The target is a serine aminopeptidase S33 domain-containing protein from Actinomycetes.

Target sequence: MDKSVTWKPDVLGIGYLQATLELKPDAEGEVVATLVKALPPKVPSFFSRLVGKAEQVATNTDVLYIHGWSDYFFQKNLAEYWRSQGAQFYALDLRKYGRSIRPGQSEGFIEDLSDYDEEIELALEVMGHGTEKSHSDSRAAAGRKLVLMGHSTGGLVLSLWADRNPGRADAVVLNSPWLEYQLTAAARALVTPALRAGAKLNPKTKMPSIDFGFYSRTIDIHKDGEWEFNLDWRPEHGFPVRPAWLNAILTGHAKVAAGLDIDAPVFTWLSTKSLLVPRWSPELKKADVAIDVNIVAARVHHLGKLVTLSRIENAMHDVILSARPVRQKAFAELTRWLKAYL

Starting minibinder sequence: VDVEDVFDFFVDDDDDDFFAYVLAFIIAQLLAMIRELQREGGKKPSPDEWALILAVAVINLDQVQIMFYFYKEFNDDDDDEDDDDDRRRRRRRR

All structures and binding effects here are computed rather than measured, and they may be mistaken.

Trial 1 is L37S, in the binder's second helix, where L37 rests against target N202 and T205. My guess from the modelling is that L37S weakens binding. S37 has no lasting contact with the target, and binder L30 also loses target P208. Serine is probably too short to cover the surface that leucine reaches. The starting design is kept.

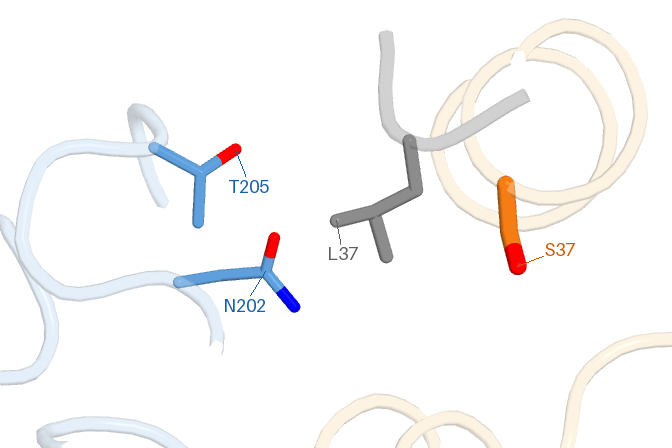
L37S beside target N202 and T205, with the old side chain in gray, the new one in orange and target residues in blue. These views use one predicted model apiece and draw its polar contacts as dashes; the text counts only contacts that most of the models share.

Trial 2 is M33Q, a turn earlier in the same helix, where M33 lies against target T205 and P208. If M33Q goes ahead, the starting design is predicted to remain the better binder. Q33 keeps P208 but not T205, while binder L30 loses P208 and binder F18 loses target R279. Binder V3 gains target F212, and binder E4 comes near the like-charged target E236. A polar amide seems a poor replacement for methionine's flexible, nonpolar end. The substitution is dropped.

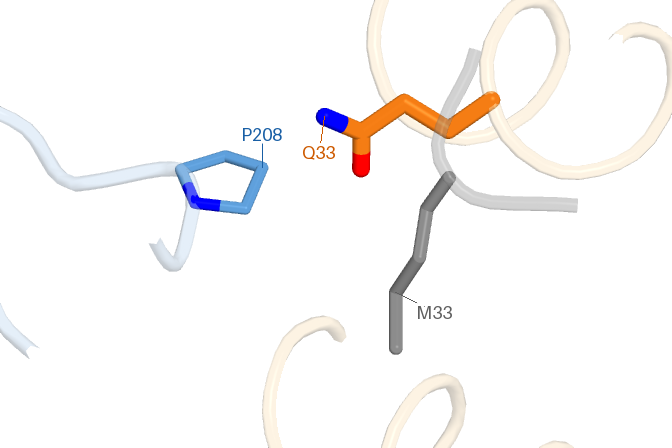
M33Q near target P208, with the old binder overlaid on the new pose.

Trial 3 is F10L, in the binder's first helix, where F10 makes no consistent contact with the target. The predicted verdict on this variant is an equivalent binder. L10 now meets target F212, but this hydrophobic contact apparently adds little. F10 stays.

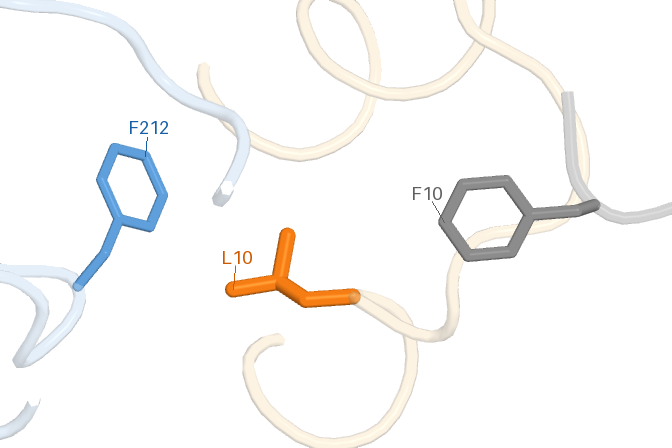
F10L near target F212, with the old binder overlaid on the new pose.

Trial 4 is D62E, in the binder's third helix. D62 sits against target L183, T184 and A187, and hydrogen bonds to both the backbone and side chain of T184. In comparison to the starting design, the binder carrying D62E shows a predicted gain in affinity. E62 keeps all these interactions. Elsewhere, binder M33 gains target M207, binder I59 gains target Y181, and binder E36 hydrogen bonds to the backbone of target K206. The extra methylene may let the carboxylate hold T184 while the helices settle more closely onto the target. The D62E variant becomes the best design so far.

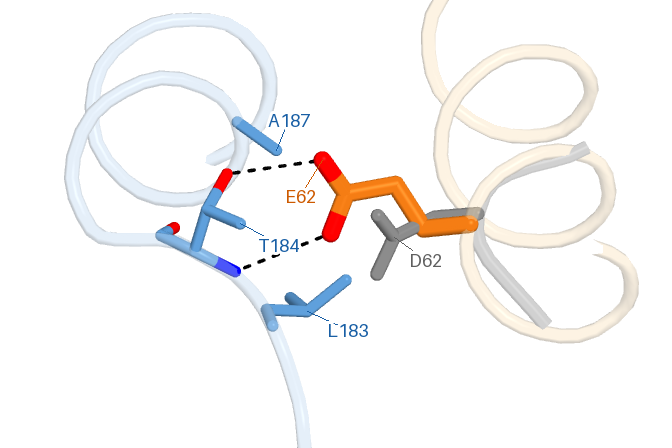
D62E with target L183, T184 and A187.

Trial 5 is I66N, a turn further along the third helix, where I66 leans on target Q182. I expect from the model that I66N weakens binding. N66 hydrogen bonds to the Q182 backbone, but binder Q63 gives up its own bond to that backbone and turns to target I210, bonding to the backbone there. Binder V22 loses target F212, and binder E36 loses its bond to target K206. The rearranged hydrogen bonds probably fail to repay the lost nonpolar packing. I66 stays.

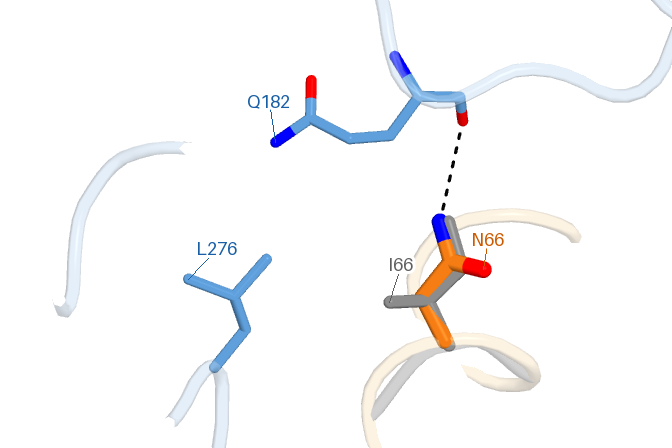
I66N with target Q182 and L276.

Trial 6 is A51V, earlier in the third helix, where A51 only grazes target A194. If A51V goes ahead, the best design so far is predicted to be matched as a binder. V51 makes fuller contact with A194, and binder Y71 gains target V277. There seems to be room for the larger side chain but little reward for filling it, and A51 is kept.

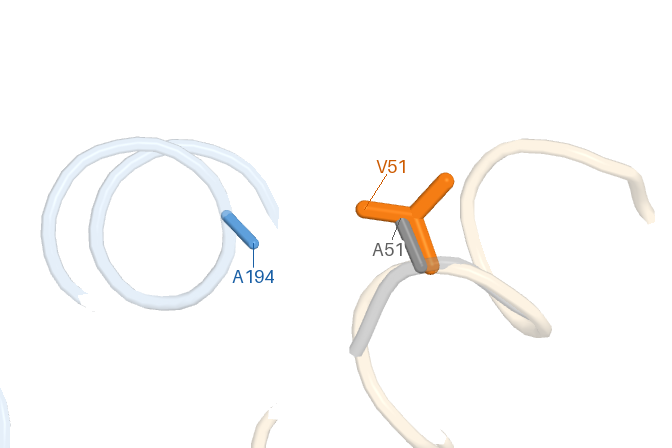
A51V opposite target A194.

Trial 7 is E36Y, in the second helix. E36 touches target T205 and hydrogen bonds to the backbone of target K206. Here the computed verdict is an impaired binder. Y36 still touches T205 but lacks the hydrogen bond, and neighboring binder L37 loses target N202 and T205. The bulky ring may push this end of the helix off the target loop. E36 is retained.

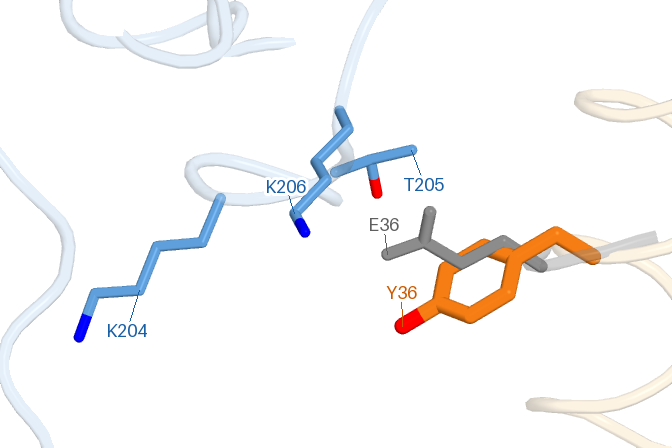
E36Y beside target K204, T205 and K206.

Trial 8 is M33Q again, now on the D62E background, where M33 contacts target T205, M207 and P208. Compared with the best design so far, this variant shows a predicted loss of affinity. Q33 keeps only P208, binder L30 again loses P208, and binder E36 loses both T205 and its bond to target K206. The same result on both backgrounds suggests that methionine helps seat its neighbors along this loop. M33 stays.

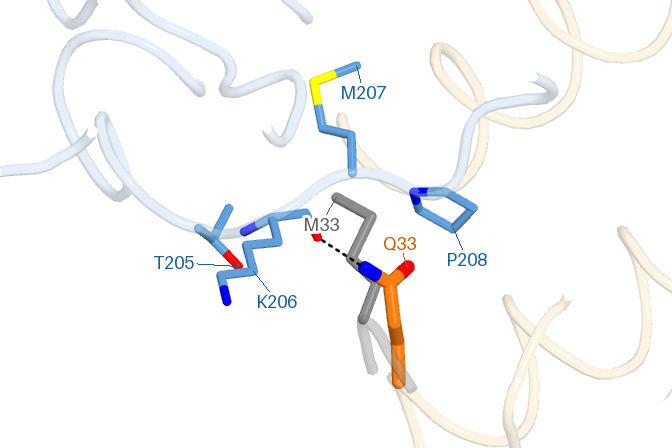
M33Q with target T205, K206, M207 and P208.

Trial 9 is A55G, in the third helix, where A55 fits against target V191. My computed guess is that A55G weakens binding. G55 hardly reaches V191, and binder F18 loses target R279. Removing the methyl group probably leaves a gap, and glycine also tends to destabilize helices. The substitution is discarded.

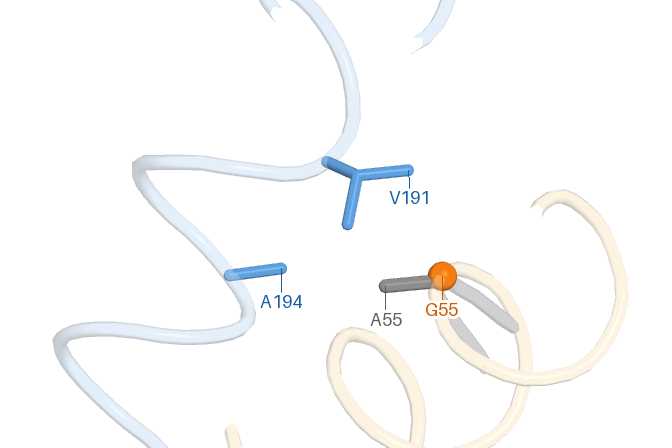
A55G facing target V191 and A194.

Trial 10 is F18I, early in the second helix, where F18 now lies against target P278 and R279. If F18I goes ahead, the best design so far is predicted to be outperformed. I18 touches the same residues, and binder Y71 gains target V277. The smaller side chain may let this loop sit more comfortably between the binder helices. However, the V277 contact also appears with A51V without a benefit, so the contacts do not fully explain the result. D62E/F18I becomes the best design so far.

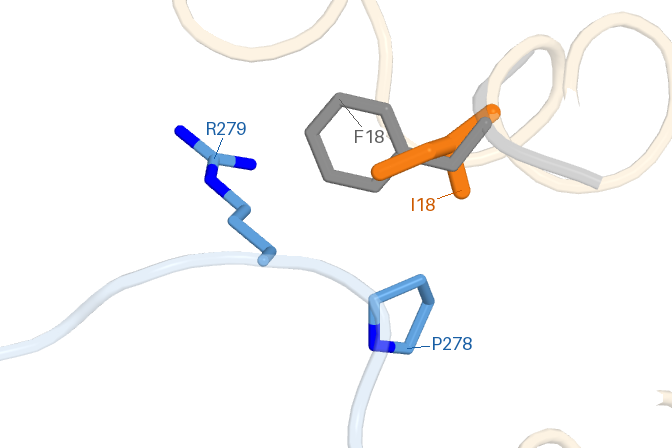
F18I against target P278 and R279.

Trial 11 is V3P, at the start of the first helix, where V3 just brushes target D211. The modelled verdict is an equivalent binder. P3 has no persistent target contact. Proline is often tolerated in a helix's first turn, and there is little contact to lose here. V3 is kept.

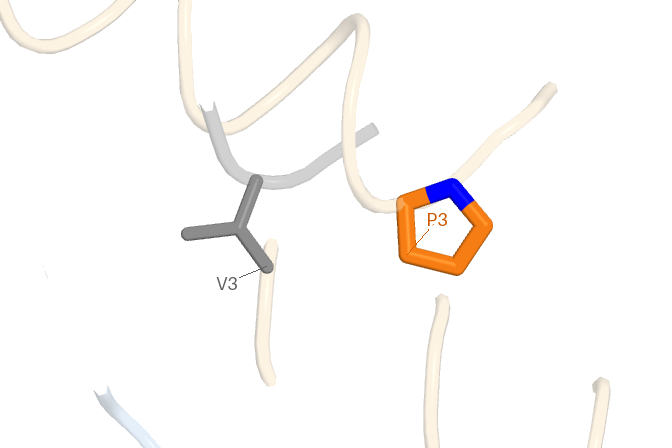
V3P, with the old binder overlaid on the new pose and no target residue close enough to draw.

Trial 12 is D2Y, in the loop before the first helix, where D2 has no regular partner on the target. Relative to the best design so far, the binder carrying D2Y shows essentially no change in predicted affinity. Y2 only skims target H237, probably too lightly to matter. D2 stays.

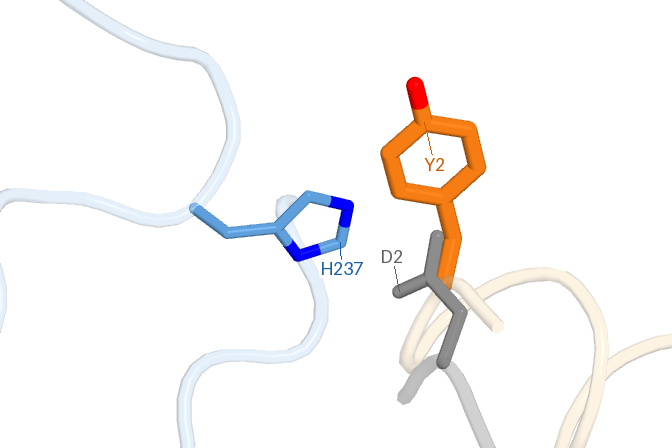
D2Y near target H237.

Trial 13 is L30D, midway along the second helix, where L30 presses on target P208. My guess from the modelling is that L30D greatly weakens binding. D30 scarcely contacts P208. Binder M33 loses target M207, binder E36 loses target T205 and binder L37 loses target N202, although binder V22 gains target P278. A short, charged side chain against a proline ring likely pays to shed water while offering little packing, loosening this stretch of helix. L30 is retained.

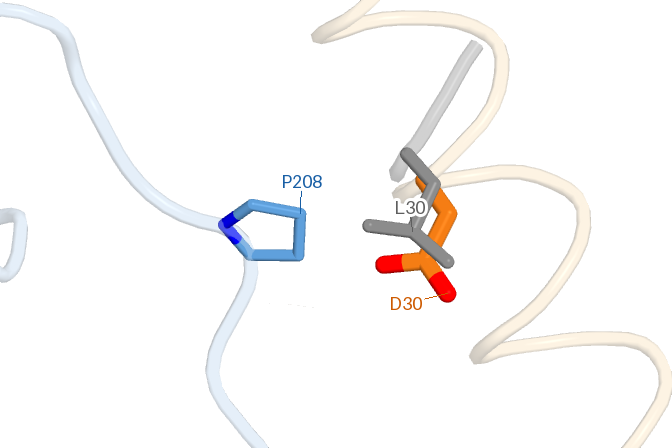
L30D facing target P208.

Trial 14 is V3L, again at the valine that lightly touches target D211. If V3L goes ahead, the best design so far is expected to be matched. Like proline, leucine makes no lasting target contact here, which suggests that this position contributes little. The substitution is not carried forward.

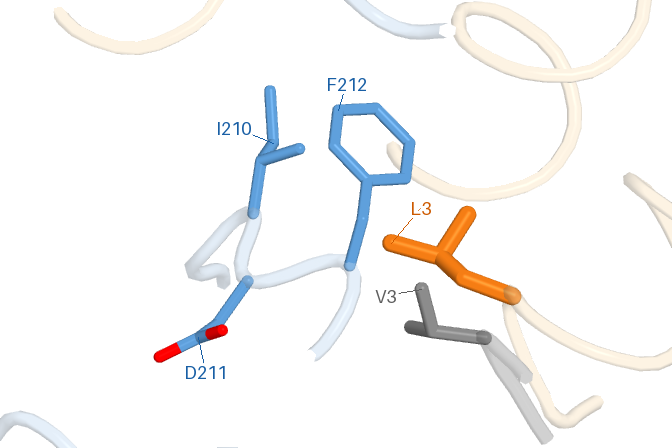
V3L near target I210, D211 and F212.

The best design overall is D62E/F18I. It is predicted to bind far better than the starting design, and its interface is modelled with confidence.

Final sequence: VDVEDVFDFFVDDDDDDIFAYVLAFIIAQLLAMIRELQREGGKKPSPDEWALILAVAVINLEQVQIMFYFYKEFNDDDDDEDDDDDRRRRRRRR

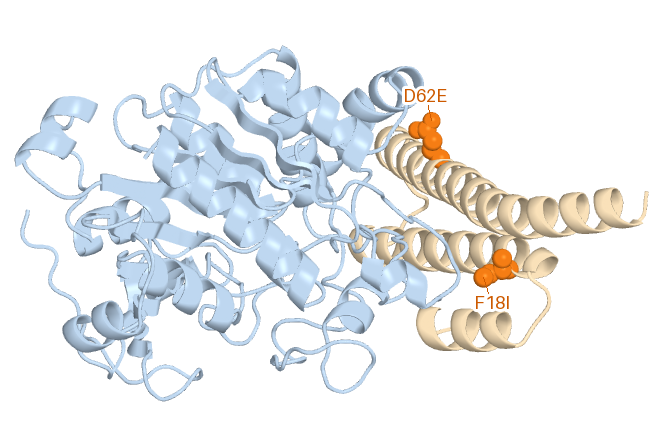
The final complex, with the target in pale blue, the binder in pale orange and the substituted side chains as orange spheres.

The predictions favor a binder whose second and third helices carry most of the interface. Along the target loop from N202 to P208, they favor sizeable nonpolar side chains at binder L30, M33 and L37, with glutamate rather than tyrosine at 36. Against target V191, binder A55 needs its methyl group. At target T184, binder position 62 does better with glutamate than aspartate, with nonpolar I66 nearby against target Q182. At target P278 and R279, isoleucine is preferred to phenylalanine at binder position 18.

Other modelled contacts are untested by substitution. They include the salt bridge from binder D15 to target R279, the hydrogen bonds from binder N60 and Q63 to the target backbone, the hydrophobic contacts of binder L52, V56, I59 and M67, and the aromatic binder residues F70, Y71 and F74 along the target loop around L276.

The predictions argue against replacing nonpolar interface residues with polar ones, above all placing aspartate against target P208, and against glycine opposite target V191. The substitutions tried at binder positions 2, 3, 10 and 51 make little predicted difference, even where they add a contact.